The target was the small, acid-soluble spore protein Tlp from Bacillaceae.

Target sequence: MEWQAKPDDRSDNAEKIRNTIENTKENMRKADFSMKFSNEQDKQNAIEKNQRRKESIEGLQKELQEEQAFSNRND

Starting antibody Fv, numbered sequentially along each chain: VH: QVQLVQSGAEVKKPGSSVKVSCKAFGGLSNLPALSWVRQAPGQGLEWMGRINLVFDTINYAQKFQGRVTLIADKSTNTAYMELSSLRSEDTAVYYCAGLLLTEDDYGFIIWGQGTMVTVSS VL: DIQMTQSPSSLSASVGDRVTITCRASQGVDTLLAWYQQKPEKAPKSLIYAASRLESGVPSRFSGSGSGTDFTLTISSLQPEDFATYYCQQYKSSLSTFGGGTKVEIK

Modelled complex:
């Protein structure tokens, strides 16, 4: 029987997720900008890494929705 | 906000090397890039090279390739420019110039105060 | 390397005049061009970035225009504090370059 999720550990989870999303977005912005004066290998590496960052953000945004829904229900 | 503060003036003999420092108050890792620019007395601005602080790669102007070394130490928020085999033509003010990213994804340059390097026998 | 040809190399103008300075790039640089003002014995000061965007705190009499290879800095009504040398810089290529400068003298 696995009915009990845990409670207080989630009190700051949404904030942590928001911060991770914002840091990842900022890293994408810096990489996008730096590509403008980079060689072709660094440009390609940055494109690939930013694609992975974009996918990570999409996953984190879904997780943030779940954390916000859980928090509203328990308030 | 980032502020760039450079080391003091230097007097050097021909054939020696100089190492100019540039400390980034506000954090070196907050800059996408940092460039070095020099200006001989009465002359224009001359780009020497740039450290890409995102990829840790360096581009040197062809004129300085082989004589200039650019270094970034993120742990001390300090960048360095070392110029070797000095000659009298290297007498100039040396600037570090940080590239900042605006909120609308454009870059602008902030300048250090400059370091006078005089090469004389 | 992308060469930046800046003209004129110097000019004299009166307070209130409209001043135009041009830069031409040997290859297209899109809008990745900056303008700087430098007064004697001072570090350069950023005026314009991305060809046309005014830096914070810069008076609105300064404007920039152009894209590709041809760029212009305009001072719509020259003031006594605008006595300076002006430089353009392209930062599109991995090897950045400056124009030769334009010295603006007030009559």
């Amino acid at each position: 029987m696995e009915w009990q999720a845990k409670p207080d550990d989630r009190s700051d989870n949404a904030e942590k997720i928001r911060n991770t999303i914002e840091n990842t977005k900022e890293n994408m912005r810096k990489a996008d900008f730096s590509m403008k004066f980079s060689n072709e290998q660094d440009k390609q590496n940055a494109i690939e890494k930013n694609q992975r960052r974009k996918e990570s953000i999409e996953g984190l945004q879904k997780e943030l929705q779940e954390e916000q829904a859980f928090s509203n229900r328990n308030d | 906000q980032v502020q760039l503060v450079q080391s003091g003036a230097e007097v050097k003999k021909p054939g020696s090397s100089v190492k100019v420092s540039c400390k980034a108050f506000g954090g070196l890792s907050n800059l996408p890039a940092l460039s070095w620019v020099r200006q001989a007395p009465g002359q224009g601005l001359e780009w020497m090279g740039r450290i890409n602080l995102v990829f840790d790669t360096i581009n040197y102007a062809q004129k300085f390739q082989g004589r200039v070394t650019l270094i970034a130490d993120k742990s001390t928020n300090t960048a360095y420019m070392e110029l070797s085999s000095l000659r009298s033509e290297d007498t100039a003010v040396y600037y570090c110039a940080g590239l900042l990213l605006t909120e609308d994804d454009y870059g602008f340059i902030i300048w250090g105060q400059g370091t006078m390097v005089t090469v004389s026998s | 390397d992308i060469q930046m040809t800046q003209s004129p190399s110097s000019l004299s103008a009166s307070v209130g005049d409209r001043v135009t300075i041009t830069c031409r790039a040997s290859q297209g640089v899109d809008t990745l061009l900056a303008w700087y003002q430098q007064k004697p014995e001072k570090a350069p000061k950023s005026l314009i970035y991305a060809a046309s965007r005014l830096e914070s705190g810069v008076p609105s009499r300064f404007s920039g225009s152009g894209s590709g290879t041809d760029f212009t800095l305009t001072i719509s009504s020259l003031q006594p504090e605008d006595f300076a040398t002006y430089y353009c810089q392209q930062y599109k290529s991995s090897l950045s370059t400056f124009g030769g400068g334009t010295k603006v003298e007030i009559k």

All structures and binding effects here were model predictions, and experiments might show something different.

The first candidate, VH P32L, was a predicted improvement on the starting design, which could not be placed on Tlp with any confidence. The new leucine, in CDR-H1, rested against target F33. Leucine reaches farther than proline and frees the backbone, and either property may have helped the loop meet the aromatic ring. This design became the reference, the best so far and the base for further mutations.

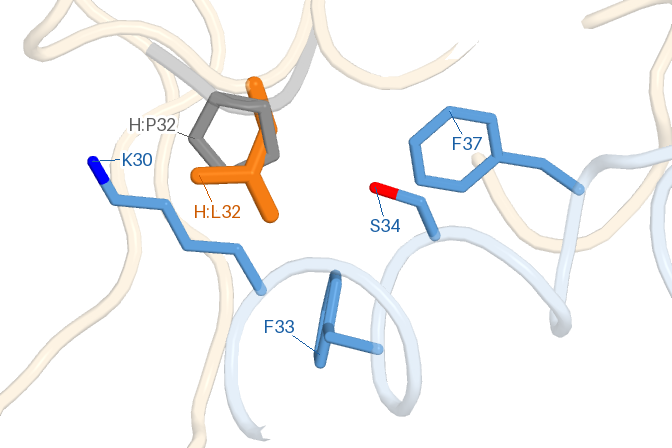
VH P32L is shown with the old side chain in gray, the new one in orange, and target K30, F33, S34 and F37 in blue. Here and below, any dashes link polar atoms that lie close in one sampled model; the text goes by what most predictions agree on, which may be fewer bonds.

Introducing VH F55M with VL Y91E gave tighter predicted binding. The methionine in CDR-H2 covered the same target residues as the phenylalanine had: S34, M35, S38, D42 and A46. In CDR-L3, the tyrosine had grazed target F37, and the glutamate grazed both F37 and K36, while VL L32 lost its contact with target F33. A more flexible side chain at VH 55, or a negative charge near the lysine, may have helped, but the contacts did not settle it. Both mutations were kept.

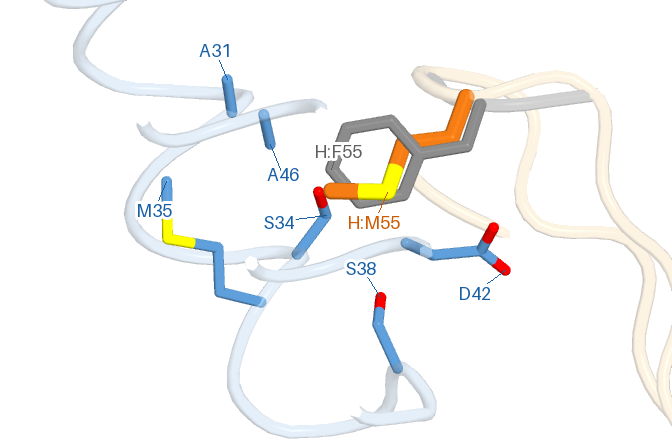
VH F55M is shown with target S34, M35, S38, D42 and A46.

VH L101D/D105H/Y106G with VL E91Y made for a worse predicted binder than the reference. In CDR-H3, L101 had lain against target R29, K30 and F33, and D105 had formed a salt bridge with R29. The new aspartate took over that bridge, but gave up the nonpolar contacts and sat near target E26, a like charge. The histidine and glycine only brushed F33, VL 91 stayed peripheral, and VH M55 lost target M35 and S38. Trading packing for charge repulsion was a plausible cause, and the candidate was dropped.

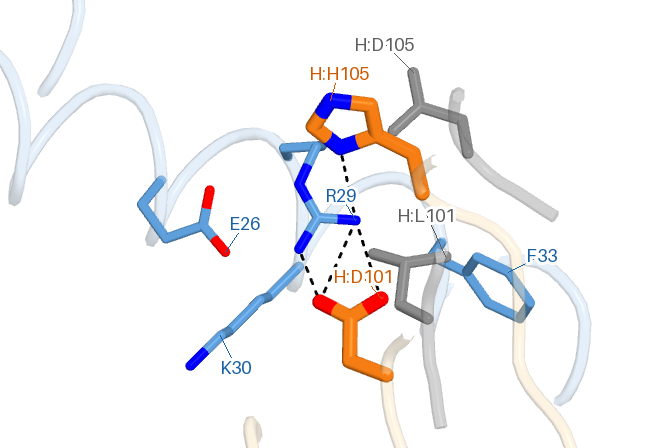
VH L101D/D105H is shown with target E26, R29, K30 and F33.

When VH M55Y/T57E/L101A and VL S94V were tried, the reference remained by far the better predicted binder. The candidate had no reliable placement, so it offered no new contacts to read. VH T57 and VL S94 had been marginal, whereas VH M55 and L101 had both been well seated on the target. A rigid, polar-tipped ring at the first of these seats and a much shorter side chain at the second were the likelier culprits, though neither was tested alone.

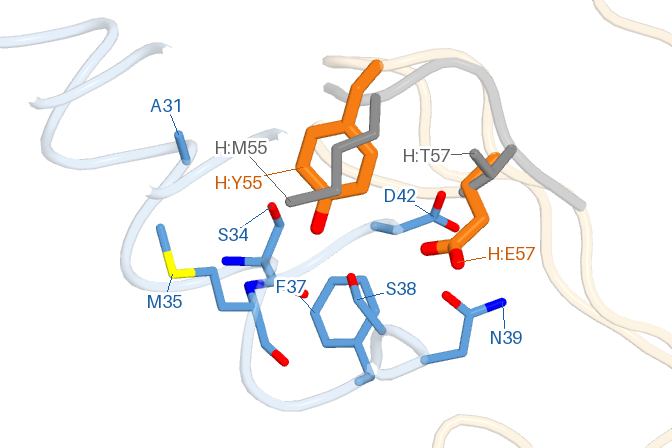
VH M55Y/T57E is laid onto the reference pose, beside target S34, M35, S38, N39 and D42.

VH M55Y/L99V was expected to weaken the complex greatly. Again no dependable binding geometry emerged. In the reference, L99 of CDR-H3 had pressed against target F37, which the shorter valine might not reach. Tyrosine at VH 55 had now appeared in two heavy losses, making it suspect without separating its effect from that of its companions. The reference stood.

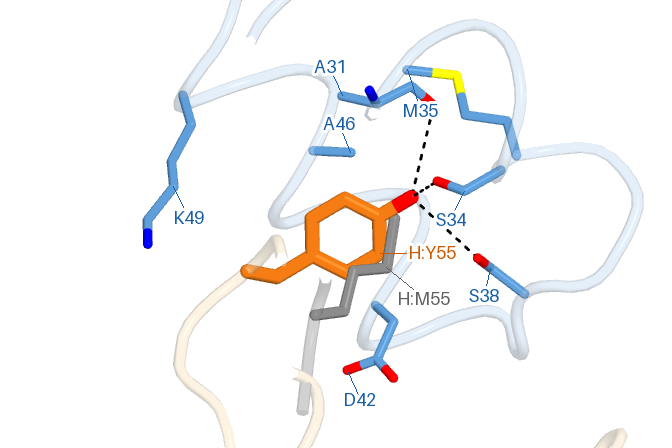
VH M55Y is shown with target S34, M35, S38, D42, A46 and K49.

VH L99W, on its own, was a large predicted regression from the reference. With the leucine that had met target F37 replaced, the antibody could no longer be placed convincingly. Tryptophan is also hydrophobic, so that property was evidently not enough. Read alongside the valine candidate, this suggested a space suited to the size and shape of leucine, which was retained.

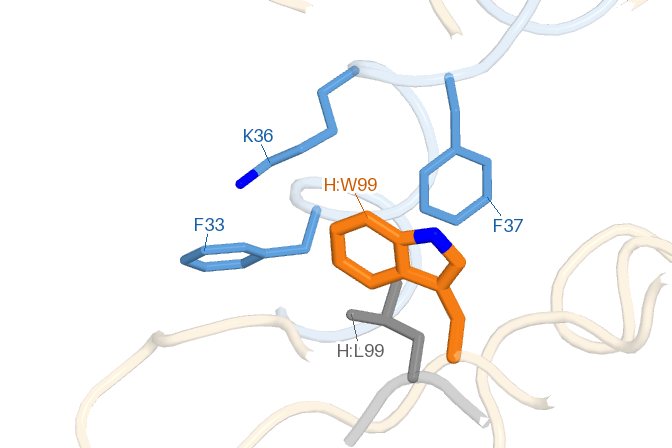
VH L99W is shown with target F33, K36 and F37.

Introducing VH L32K/T57A/D105Y with VL L32F gave much looser predicted binding. No trustworthy pose remained. Previously, VH L32 had leaned on target K30 and F33, VH D105 had paired with target R29, and VL L32 in CDR-L1 had met target K36. Putting a lysine beside K30 and removing the charge partner of R29 could both have hurt on this positively charged stretch, but the blame could not be divided. None of the mutations was kept.

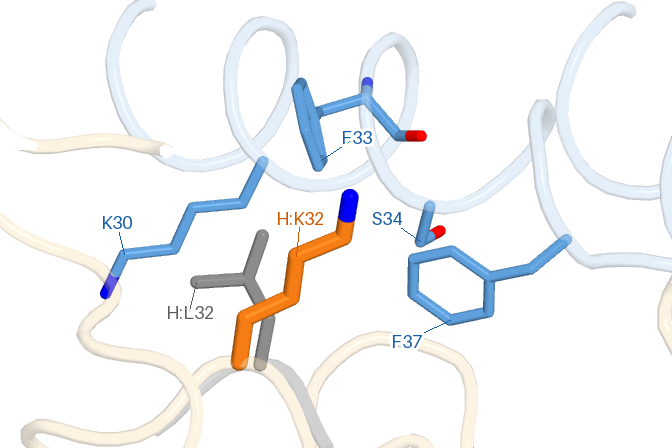
VH L32K is laid onto the reference pose, beside target K30, F33, S34 and F37.

VH N52D with VL S94V made for an essentially unchanged binder in the predictions. The asparagine in CDR-H2 had contacted target F37 and hydrogen-bonded to S38, whereas the aspartate only skimmed that region. VH A33 and M55 also lost contacts, and the valine stayed as marginal as the serine. The contacts did not explain why these losses cost so little, although the hydrogen bond appeared dispensable. The reference was retained.

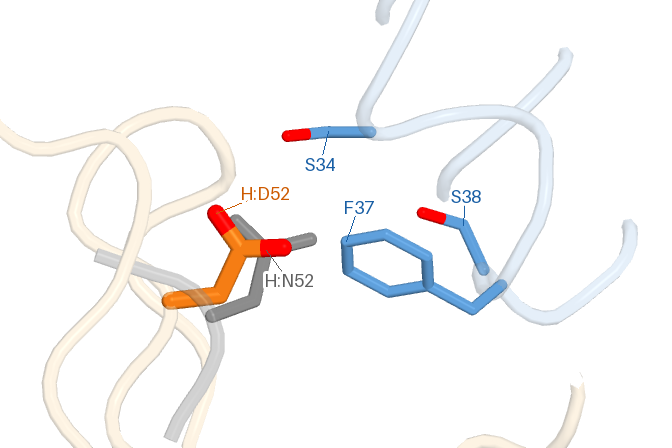
VH N52D is shown with target S34, F37 and S38.

With VL K92G/S94T, the reference was outperformed in predicted binding. In CDR-L3, the serine had only grazed target F37, S38 and N39, and the threonine settled against all of them, where the helix gave way to a loop. Its extra methyl group probably filled space while preserving a hydroxyl suited to polar neighbours. The glycine removed a positive charge near target K36, which may also have contributed. The pair entered the reference.

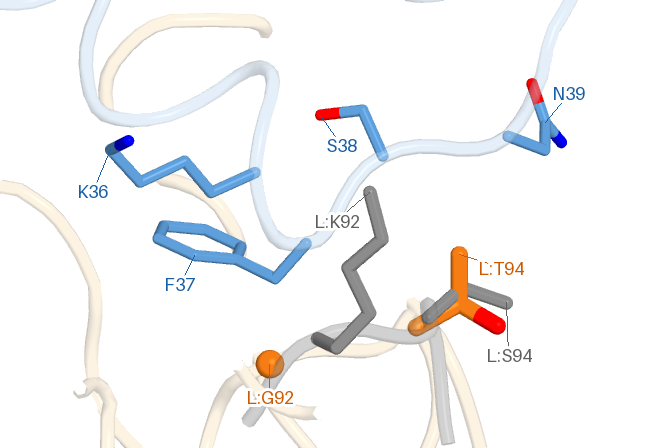
VL K92G/S94T is shown with target K36, F37, S38 and N39.

VH L101Y/G107N with VL L32V/E91L was expected to weaken the complex severely. The tyrosine met target E26 and K30, abandoning the leucine's contacts with R29 and F33. Target R29 also lost its salt bridge to VH D105 and its backbone hydrogen bond with VH T102. Although the new asparagine reached target F33, the shortened VL 32 no longer did. Disruption of CDR-H3 around R29 seemed a likely cost, and the candidate was discarded.

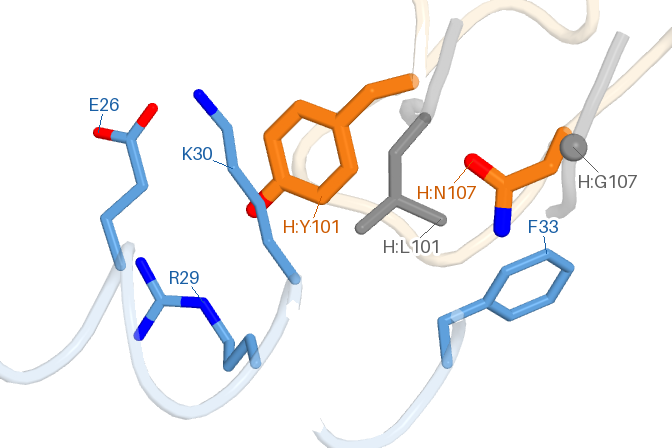
VH L101Y/G107N is shown with target E26, R29, K30 and F33.

VH M55F/L101M with VL E91W/G92K brought no real predicted change from the reference. Methionine at VH 101 preserved the leucine's contacts, phenylalanine at VH 55 added target A31, and the tryptophan engaged target F33 and F37. Meanwhile, VH A33 and R50 lost target F37, and VH L32 lost target K30. Gains and losses may have cancelled, and the mutations were not carried forward.

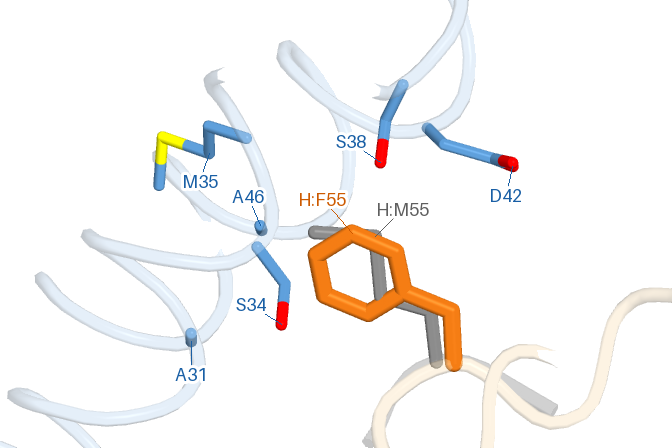
VH M55F is shown with target A31, S34, M35, S38, D42 and A46.

Introducing VH L101F/Y106N/F108R with VL S52D gave tighter modelled binding. The phenylalanine held on to target R29, K30 and F33, plausibly offering a broader face to the aromatic ring and the long stems of the basic residues. The asparagine sat against F33, which the tyrosine had only brushed. Neither VH 108 nor VL 52 made lasting contact with the target before or after, so any effect of theirs was presumably indirect. Elsewhere, VL D30 gained a salt bridge to target K36 and VH V54 shifted from target K30 to S34, while VH S29 lost a backbone hydrogen bond to K30 and VH A33 lost target F37. All four mutations joined the reference, with no single one earning the credit.

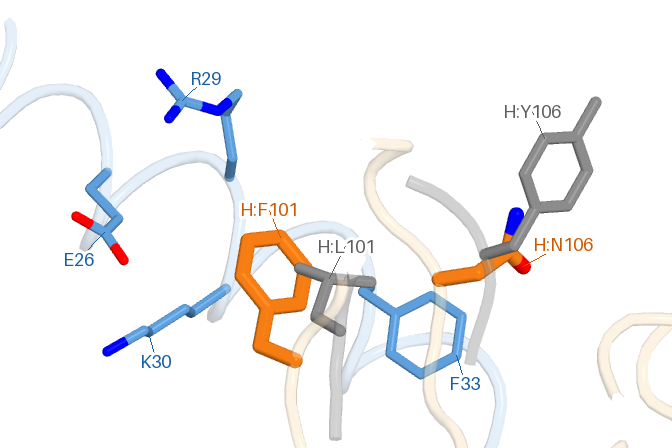
VH L101F/Y106N is shown with target E26, R29, K30 and F33.

VL L32Y/T94Q made for a worse predicted binder. Both larger side chains kept their predecessors' target partners: F33 and K36 for the tyrosine, S38 and N39 for the glutamine. VH N52 gained contact with target F37, but the salt bridge between VL D30 and target K36 disappeared. That loss or some crowding could have contributed, though the contacts gave no clear answer. The reference stayed.

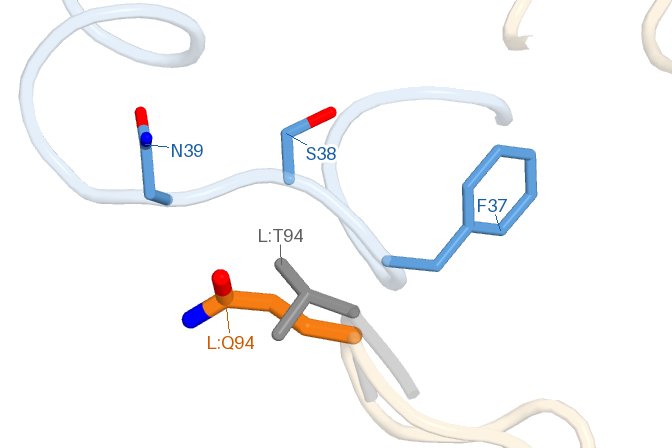
VL T94Q is shown with target F37, S38 and N39.

Against VH L32S/R50F, the reference was much the better predicted binder. The serine still met target F33 but not K30, and the phenylalanine in CDR-H2 contacted target F37 as the arginine had. VH M55 lost target S34 and M35, and VH D105 no longer lay closely against target R29. New contacts, including a hydrogen bond from VH T57 to target D42, did not compensate. The result fitted a need for leucine's nonpolar bulk at VH 32, although removing the arginine might have mattered too. Both mutations were rejected.

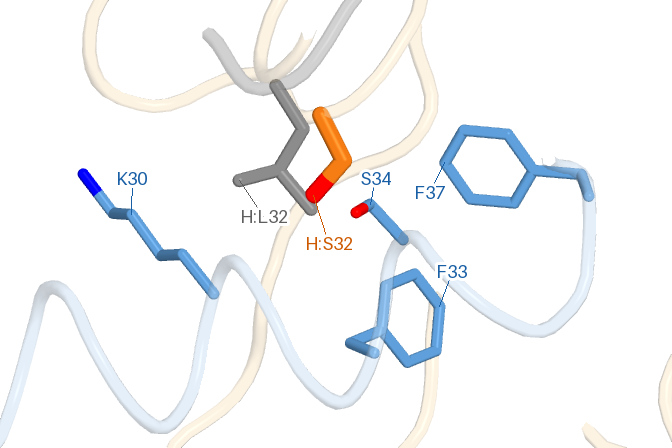
VH L32S is shown with target K30, F33, S34 and F37.

VH S29N with VL G92A was expected to leave the complex about as stable as before. The asparagine in CDR-H1 gave up a faint contact with target K30, and the alanine skimmed target K36 just as the glycine had. The salt bridge from VL D30 to K36 vanished here too, without evident cost, which argued against its loss alone explaining the VL L32Y/T94Q result. The reference was kept.

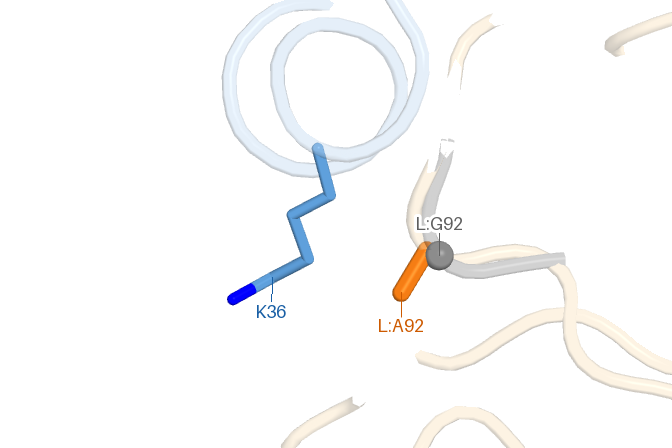
VL G92A is shown with target K36.

The best design overall therefore carried VH P32L/F55M/L101F/Y106N/F108R and VL S52D/Y91E/K92G/S94T. It was predicted to bind far better than the starting design, with moderate confidence in its modelled interface.

Final sequence: VH: QVQLVQSGAEVKKPGSSVKVSCKAFGGLSNLLALSWVRQAPGQGLEWMGRINLVMDTINYAQKFQGRVTLIADKSTNTAYMELSSLRSEDTAVYYCAGLLFTEDDNGRIIWGQGTMVTVSS VL: DIQMTQSPSSLSASVGDRVTITCRASQGVDTLLAWYQQKPEKAPKSLIYAADRLESGVPSRFSGSGSGTDFTLTISSLQPEDFATYYCQQEGSTLSTFGGGTKVEIK

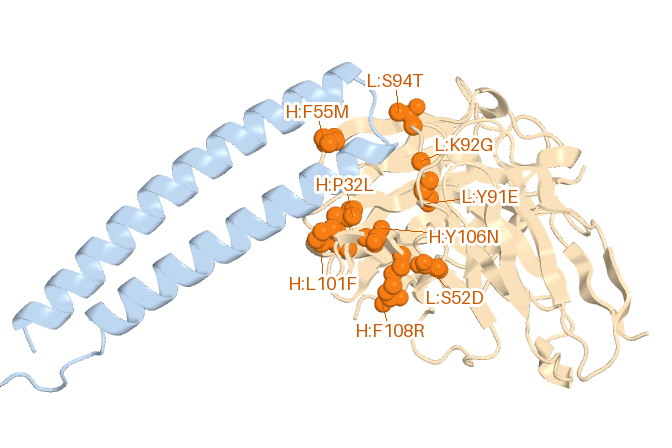
The whole final complex is shown with Tlp in pale blue, the antibody in pale orange, and the side chains that differ from the start as orange spheres.

The predictions favored a binder that covered target F33 and F37 with well-fitted, mostly nonpolar side chains. The clearest evidence, from single mutations, supported leucine at VH 32, against target K30 and F33, and leucine at VH 99, against F37. Combined mutations pointed to phenylalanine, leucine or methionine at VH 101 across target R29, K30 and F33, and to methionine or phenylalanine at VH 55 over target S34, M35 and A46. Around this core, the favored design used aspartate at VH 105 to pair with target R29, asparagine at VH 106 beside F33, arginine at VH 50 against F37, leucine at VL 32 against F33 and K36, and threonine at VL 94 for the S38 and N39 loop.

The predictions disfavored tryptophan at VH 99 most directly. With less certainty, since the mutations came in groups, they also argued against lysine or serine at VH 32, tyrosine at VH 55, valine at VH 99, aspartate, alanine or tyrosine at VH 101, and replacing either VH D105 or VL L32.